Designing a nanobody against PSPTO_5037

The target is the UPF0301 protein PSPTO_5037 from Pseudomonas syringae pv. tomato.

Target sequence: MKKVSPSYLKHQFLIAMPHMHDENFAQTLTYVVEHNANGAMGLVINRPQSLTLADVLEQLRPELPAPKRCQEIAIHAGGPVQTDRGFVLHPSGQTFQATVDLPGGISLSTSQDVLFSIADGYGPDQNVITLGYAGWDAGQLDAEMADNAWLTCSFDPAILFDVDSDQRLDAAARRLGINLALISTQAGHA

Starting nanobody: QVQLQESGGGLVQAGGSLRLSCAASGHTFSNLYMGWFRQAPGKEREFVGAIDLDGDPLSYADSVKDRFTISRDNAKNTVYLEMNNLKPEDTAVYYCAALNSAFPILVEESDYAYWGQGTQVTVSS

Folding the sequences together gives this model.
């Protein structure tokens, strides 16, 4: 049976509009992993934390010193749901215990073995690691779009893997021809 | 609000085949991710496989890959597990599980909100 989806936002970036004041989403860029009749799931990709992969590995494998390079791999705050659960976006081609392939040649993995593979030098060398995710109930993201809470931007792997996290929001906005600093319901301090 | 009922378990000889069914009550079945788990005597319950809303398998456990097939019939509110080339180590209670949210990786027990009562499969040598 051929399924016709309404305008769902799977595999898009969500750009938080300047009037977004929810502290979980203000000034965020979110990758939408899934959007369907049950709701949506996304990962905020521009909120690196002081926590690193080295810190996570010390908890998971305390008997082994974490490789020094893992100190430079920041863990992102992916959203407010299940903040003790890890999510890794990476290029497709490697499969781990809990991996799903997404459109556009990328995959999402949630099992610990992906972190060990990165640490042990077996890749994936390109990755974005989050704790937690953003969740929307049925119809919620659709309603927020109707209220102009978000702009959408087509997926671009360079934004995910080649752009520093603090530049990702502006990079996505620039692909739409938009300067977020000039768009405000409260014009900066006005 | 989702109720799941497994059926089709029984005794089968090694090398044989069996098809399990899991009927779901309610018209929301087409919005459910579905999975199968199993629990052998004295063991923890383990993942067998999962299927998405469109009827495409999401994943299978390595131990059952190429022998088991998950399918669904949304018109009948039913998910199936076709088990071929059965081995004695496949002996277990098989559980159907479901989730009604947009979460794409469904390999752990904690990923599922609703569970059936289980059906016994026994594979004799």
């Amino acid at each position: 049976m051929k399924k016709v989806s309404p305008s769902y936002l799977k595999h898009q970036f969500l750009i938080a509009m300047p009037h977004m004041h929810d502290e979980n989403f203000a000034q965020t860029l979110t990758y939408v992993v899934e959007h369907n009749a049950n709701g949506a799931m996304g990962l905020v990709i521009n909120r690196p934390q002081s926590l690193t992969l080295a810190d996570v590995l010390e908890q998971l494998r305390p008997e082994l010193p974490a490789p020094k390079r893992c100190q430079e791999i920041a863990i992102h705050a992916g959203g407010p749901v299940q903040t003790d659960r890890g999510f890794v976006l990476h290029p497709s081609g490697q499969t781990f215990q809990a991996t799903v392939d997404l459109p556009g040649g990328i995959s999402l993995s949630t099992s610990q073995d992906v972190l060990f593979s990165i640490a042990d030098g077996y890749g994936p060398d390109q990755n974005v690691i989050t704790l937690g995710y953003a969740g929307w109930d049925a119809g919620q993201l659709d309603a927020e779009m109707a209220d102009n809470a978000w702009l959408t931007c087509s997926f671009d792997p360079a934004i995910l893997f080649d752009v520093d996290s603090d530049q990702r929001l502006d990079a996505a906005a620039r692909r739409l021809g938009i300067n977020l600093a000039l768009i405000s319901t409260q014009a900066g301090h006005a | 609000q989702v109720q799941l009922q497994e059926s089709g378990g029984g005794l089968v000889q090694a090398g044989g085949s069996l098809r399990l069914s899991c009927a779901a009550s309610g018209h929301t079945f087409s919005n459910l991710y579905m999975g199968w788990f199993r629990q052998a005597p004295g063991k923890e319950r383990e993942f067998v496989g999962a299927i998405d809303l469109d009827g495409d398998p999401l994943s299978y456990a390595d131990s059952v890959k190429d022998r088991f097939t998950i399918s669904r019939d949304n018109a009948k509110n039913t998910v199936y597990l076709e088990m071929n080339n059965l081995k004695p180590e496949d002996t277990a209670v098989y559980y159907c599980a479901a989730l009604n949210s947009a979460f794409p990786i469904l390999v752990e027990e904690s990923d599922y909100a609703y569970w059936g009562q289980g059906t016994q499969v026994t594979v004799s040598s």

Every structure and change in binding described here is a prediction; none has been measured.

The first design makes the edits N31V and P104R (numbering runs sequentially along each chain). In the starting nanobody, our initial baseline, N31 in CDR1 makes a backbone hydrogen bond with target N38, and P104 in CDR3 rests against target V33. Grafting the pair onto the baseline loosens its predicted grip. The variant cannot be placed reliably, so the cause could be the lost polar side chain or a long, charged arginine replacing a compact ring.

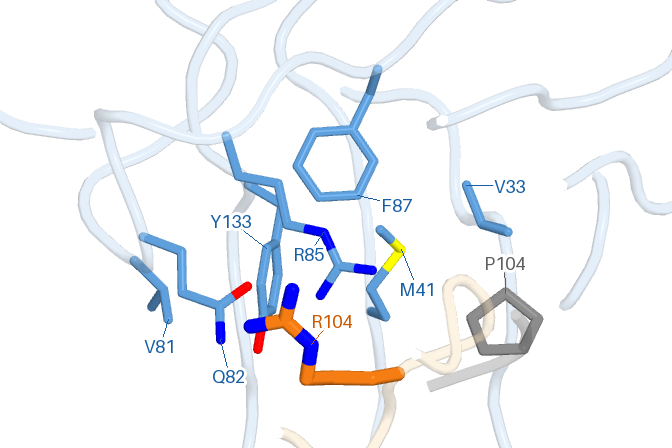
P104R laid onto the earlier pose near target V33, M41 and R85, with the old side chain gray, the new one orange and target residues blue. In every panel, a dashed line is a polar contact in that particular model; the text goes by what most predictions agree on, which may be fewer bonds.

Next come S59A in CDR2, where the serine has no lasting contact, and V107F in CDR3, where the valine touches target A98. Computed affinity increases, and this becomes the baseline. F107 spans target A98, T99 and V100, while A59 only grazes T99. Binder L53 also gains contact with target N36, and binder S101 a backbone hydrogen bond with target N38. The broader aromatic surface is a plausible reason, though neither edit is tested alone.

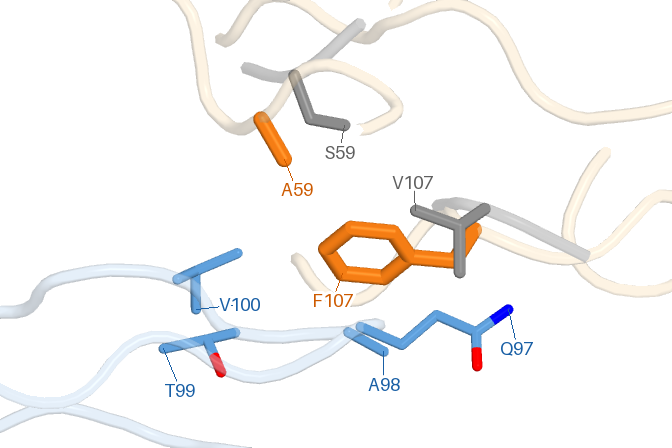
V107F and S59A beside target Q97, A98, T99 and V100.

F103W and D111W put two tryptophans into CDR3. F103 lies against target M41, R85, F87 and Y133, and D111 forms a salt bridge with that same arginine. The substitutions sharply reduce predicted affinity, and no convincing binding mode remains. Crowding at 103, loss of the charge pair, or both could be responsible.

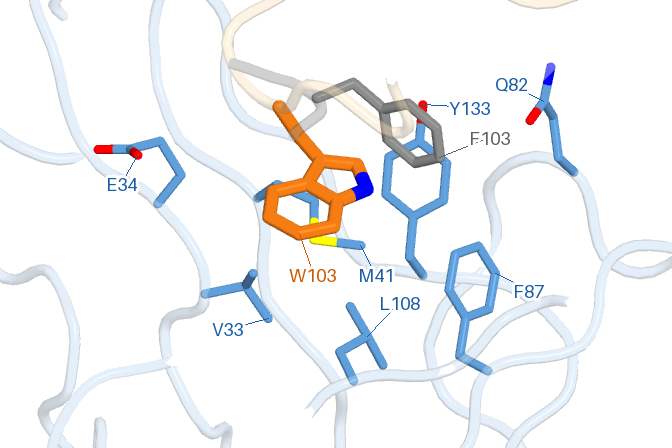
F103W among target M41, F87 and Y133.

L53Q changes the CDR2 leucine on target N36, while I105H changes the CDR3 isoleucine lodged among target V100, L108 and T110. There is reason to expect much weaker binding. The new contacts are uncertain, but both edits make an aliphatic side chain polar, and histidine may be a poor match for that largely nonpolar patch.

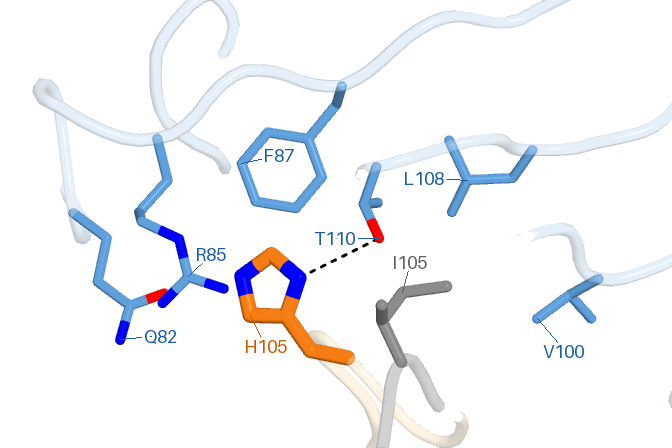
I105H with target V100, L108 and T110.

The next design pairs L58S, at a CDR2 leucine that brushes target T99 and V100, with D111G, at the partner of target R85. Adding these to the baseline greatly loosens its modelled grip and leaves its placement unclear. Losing the aspartate may matter, as it may have with D111W, but each time a second edit could be to blame.

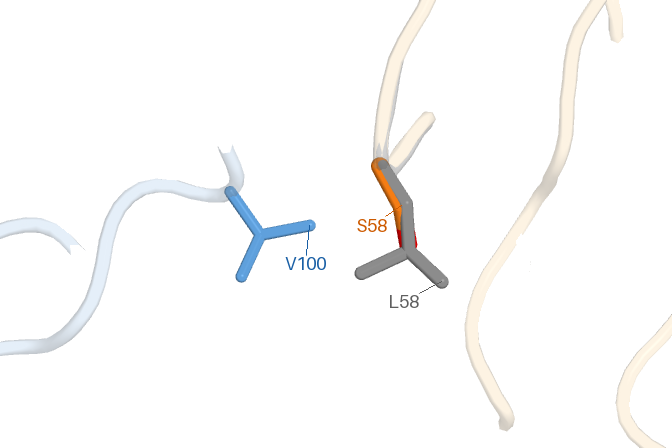
L58S laid onto the earlier pose beside target V100.

N100G, on its own, removes a CDR3 side chain that just reaches target N38. The variant's predicted affinity falls steeply, with no dependable docking. So light a contact does not explain the result; perhaps glycine changes the conformations open to this particular loop sequence.

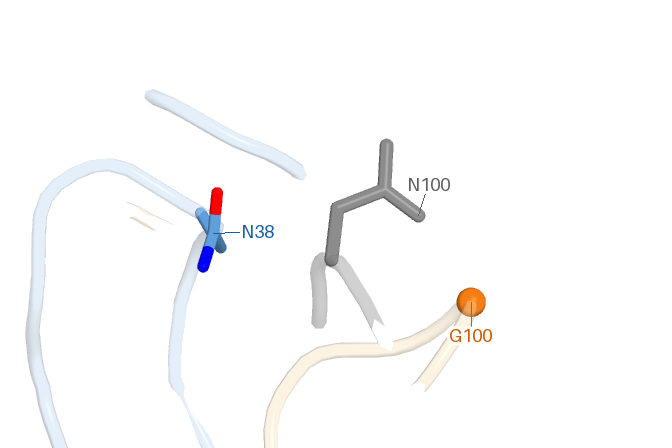
N100G laid onto the earlier pose beside target N38.

F103N puts a small amide in place of the ring that meets target M41, R85, F87 and Y133. The substitution enhances predicted affinity and joins the baseline. N103 keeps only the contact with target M41, and binder P104 loses its own contact with that methionine. Reduced packing does not account for a gain, but a smaller polar residue may let the loop sit more comfortably.

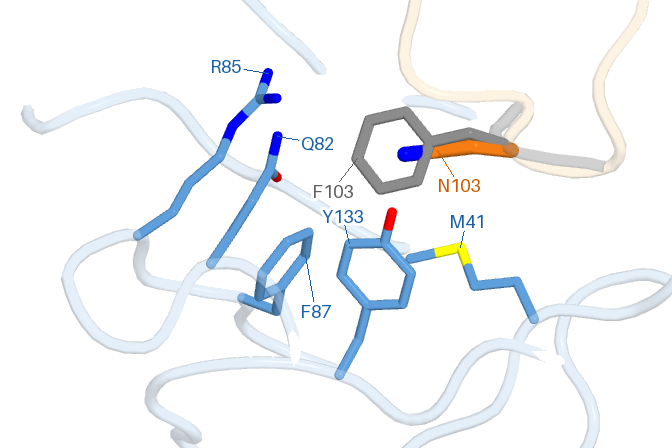
F103N with target M41, R85, F87 and Y133.

On this baseline N100G returns, together with P104V. The asparagine skims target N38, and the proline sits on target V33. Binding is expected to be weaker. G100 has no persistent contact, while V104 reaches target V33 and E34. Binder N103 picks up target Y133, binder I105 trades target L108 and T110 for F87 and Y133, and binder S101 loses its bond to target N38. The loop seems to shift into a less favorable position.

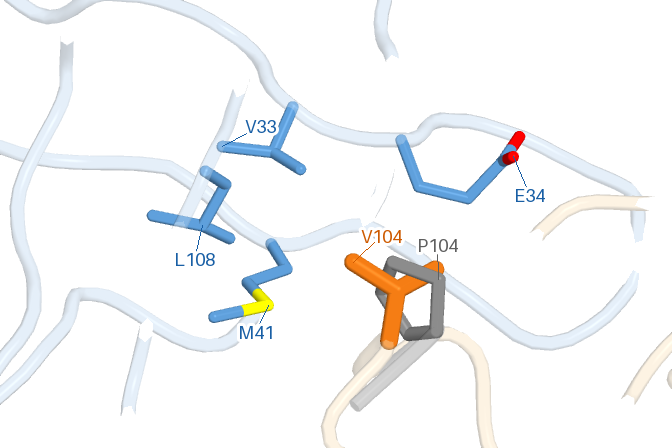
P104V near target V33, E34 and M41.

F107E replaces the ring lying across target A98, T99 and V100 with a carboxylate. Putting it on the baseline greatly loosens the computed grip, and the complex is no longer well defined. This stretch probably needs nonpolar cover, and burying a charge there would cost hydration.

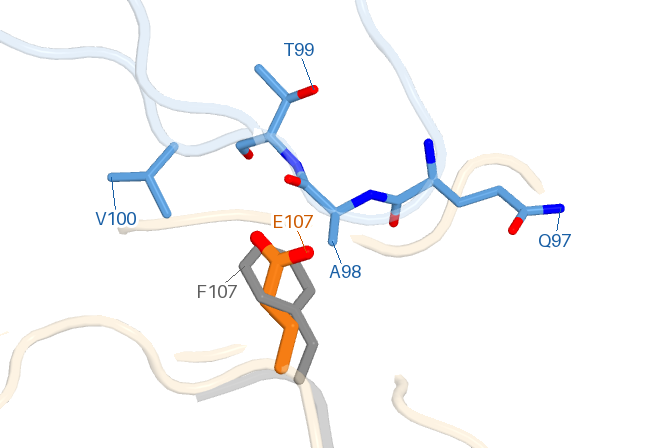
F107E beside target A98, T99 and V100.

A102R lengthens the CDR3 alanine that sits against target G39 and A40. Predicted affinity drops a long way. There is no trustworthy structure to inspect, but a methyl group so close to the target backbone likely leaves no room for arginine.

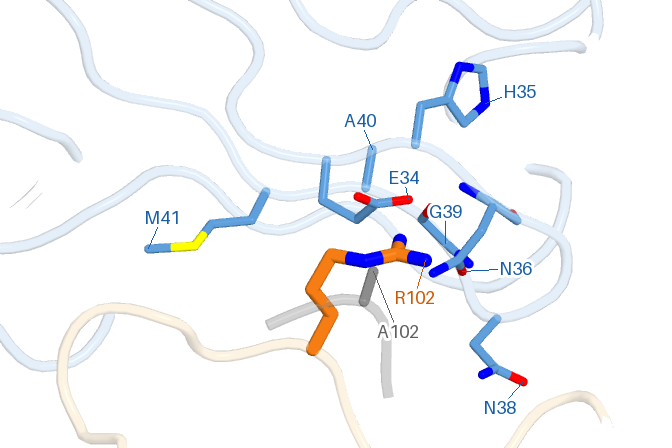
A102R laid onto the earlier pose near target N38, G39 and A40.

Y33N shortens a CDR1 tyrosine in light contact with target E34 and N36. The substitution reduces modelled affinity. N33 makes no consistent contact, and although binder P104 regains target M41, binder L53 and S101 lose their contacts with target N36 and N38, respectively. The tyrosine may therefore help position its neighbors.

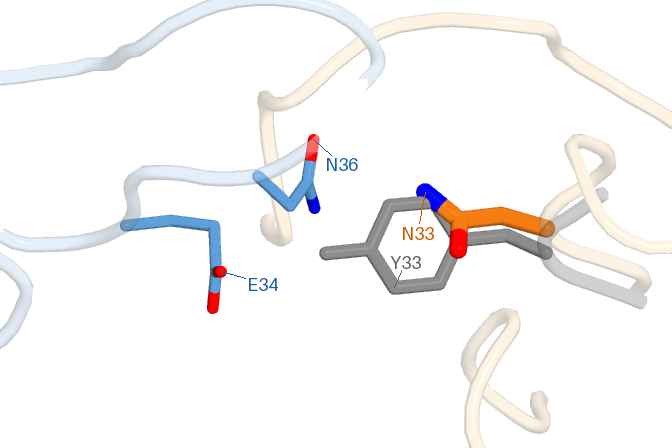
Y33N with target E34 and N36.

S101D adds a charge where CDR3 makes a backbone hydrogen bond with target N38. We can expect binding to stay about the same, and the baseline keeps serine. D101 makes the same bond, which suggests that this contact depends little on which of the two side chains is present.

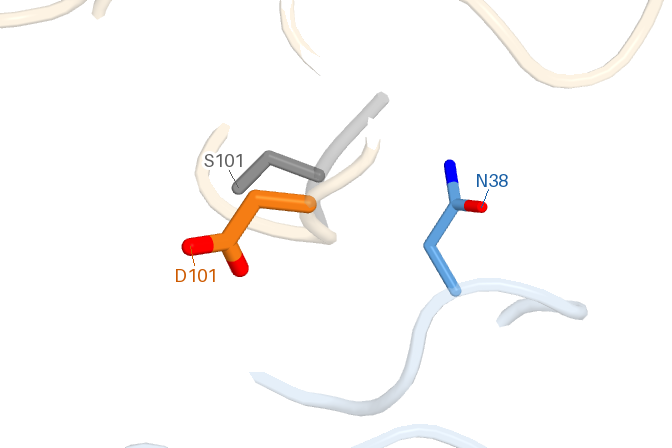
S101D beside target N38.

Y33G and S101G strip both the tyrosine near target E34 and N36 and the serine bonded to target N38. Grafted onto the baseline, they loosen its predicted grip considerably, leaving no clear binding geometry. Loss of the ring could contribute, as with Y33N, and two glycines may make the loops too flexible.

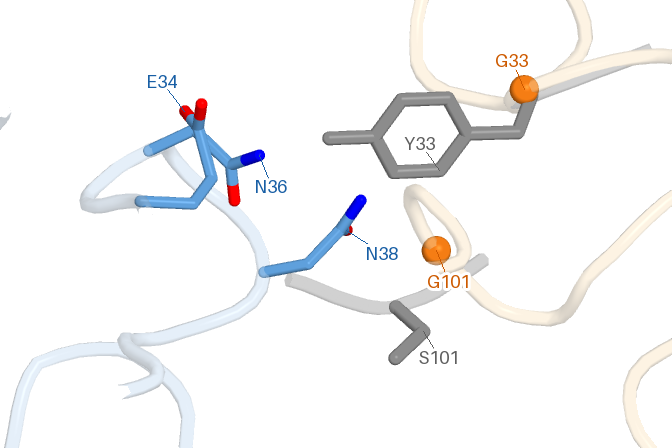
S101G and Y33G laid onto the earlier pose near target E34, N36 and N38.

L53V and F107L trim the leucine on target N36 and the phenylalanine along target A98 to V100. This variant's computed affinity decreases sharply, and its position on the target is uncertain. Both replacements are still hydrophobic, so reach or shape probably matters at one site or both.

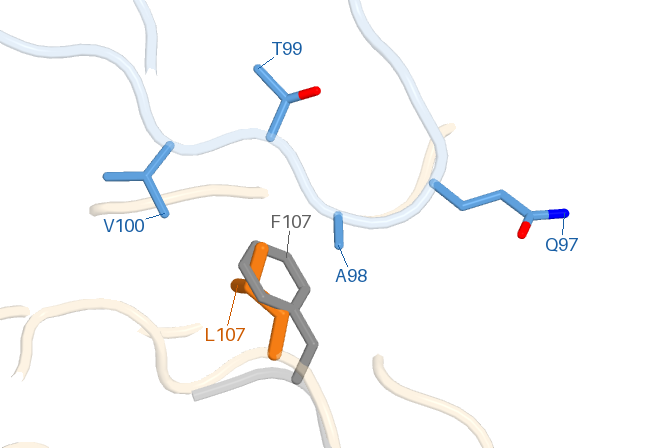
F107L beside target A98, T99 and V100.

L53N swaps the leucine against target N36 for a polar residue of similar size. The edit lowers predicted affinity. N53 makes only glancing contact with that asparagine, although binder S101 gains a backbone hydrogen bond to it. The leucine's packing appears to be worth more than the added bond.

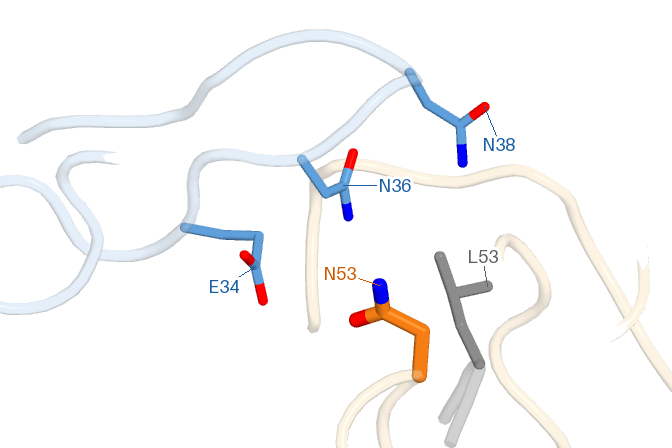
L53N with target E34, N36 and N38.

L99I and N100G change adjacent CDR3 residues, of which the leucine has no regular target contact and the asparagine grazes target N38. There is reason to expect stronger binding, and both edits enter the baseline. Their own contacts are essentially unchanged, but binder Y33 now presses against target E34, binder D52 forms a salt bridge with target K10, and binder S101 adds a backbone hydrogen bond to target N36. The benefit looks indirect, perhaps through loop shape. N100G appeared earlier in two poorer designs, so its effect may depend on its neighbors, and neither edit can take the credit alone.

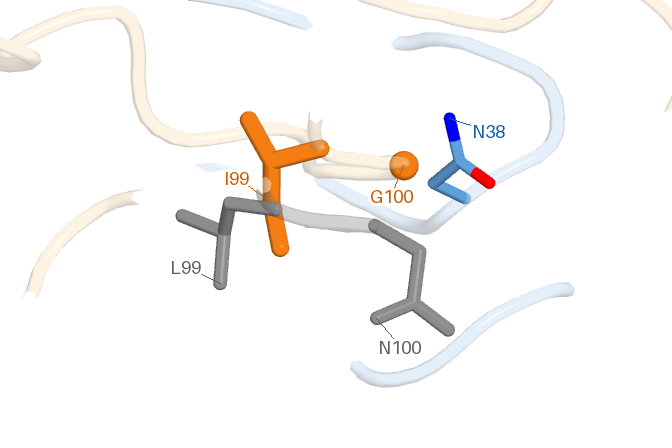
N100G and L99I near target N38.

D52L replaces the CDR2 partner of target K10, and A102W enlarges the alanine on target G39 and A40. Together they greatly loosen the baseline's predicted grip, and no reliable complex emerges. Leucine cannot keep the salt bridge, and tryptophan may crowd position 102 much as arginine seemed to.

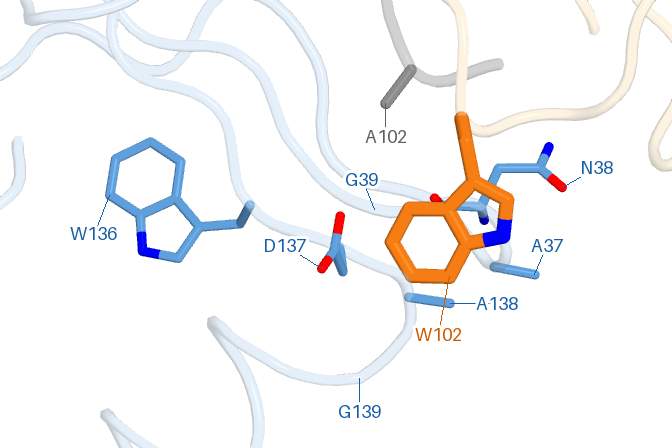
A102W laid onto the earlier pose near target N38, G39 and W136.

The best design overall carries S59A, L99I, N100G, F103N and V107F. It is predicted to bind far better than the starting nanobody, with moderate confidence in the modelled interface.

Final sequence: QVQLQESGGGLVQAGGSLRLSCAASGHTFSNLYMGWFRQAPGKEREFVGAIDLDGDPLAYADSVKDRFTISRDNAKNTVYLEMNNLKPEDTAVYYCAAIGSANPILFEESDYAYWGQGTQVTVSS

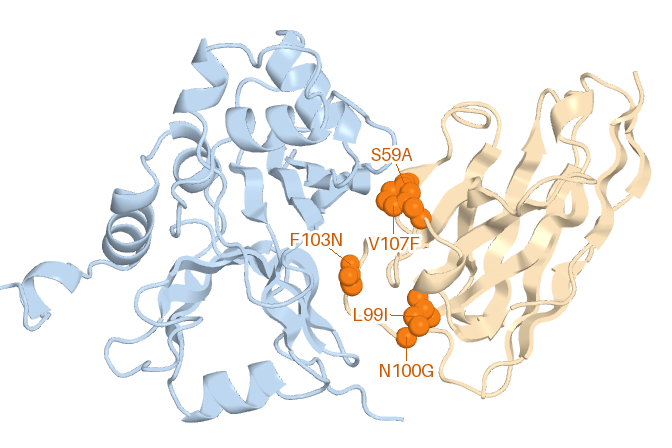
The final complex, with the target pale blue, the binder pale orange and side chains that differ from the start as orange spheres.

The predictions favor a binder whose CDR3 fits closely against the target. They prefer phenylalanine at 107 across target A98 to V100, a small alanine at 102 against target G39 and A40, and asparagine over an aromatic ring at 103 beside target M41. Proline at 104 on target V33 and isoleucine at 105 among target V100, L108 and T110 also look worth keeping, though each is changed only in a paired edit. Position 101 accepts serine or aspartate for its backbone bond with target N38, and glycine at 100 is favored only in the design that also has I99 and N103.

Around that loop, the models favor tyrosine at 33 on target E34 and leucine at 53 on target N36. The best design also uses binder N31 to bond with target N38, binder D52 to pair with target K10, and binder L58 to touch target V100 and bond backbone to backbone with target D101. Keeping binder D111 is prudent, although its salt bridge is not among the final contacts. The predictions argue against bulk at 102, a negative charge at 107, and small polar replacements at 33 or 53.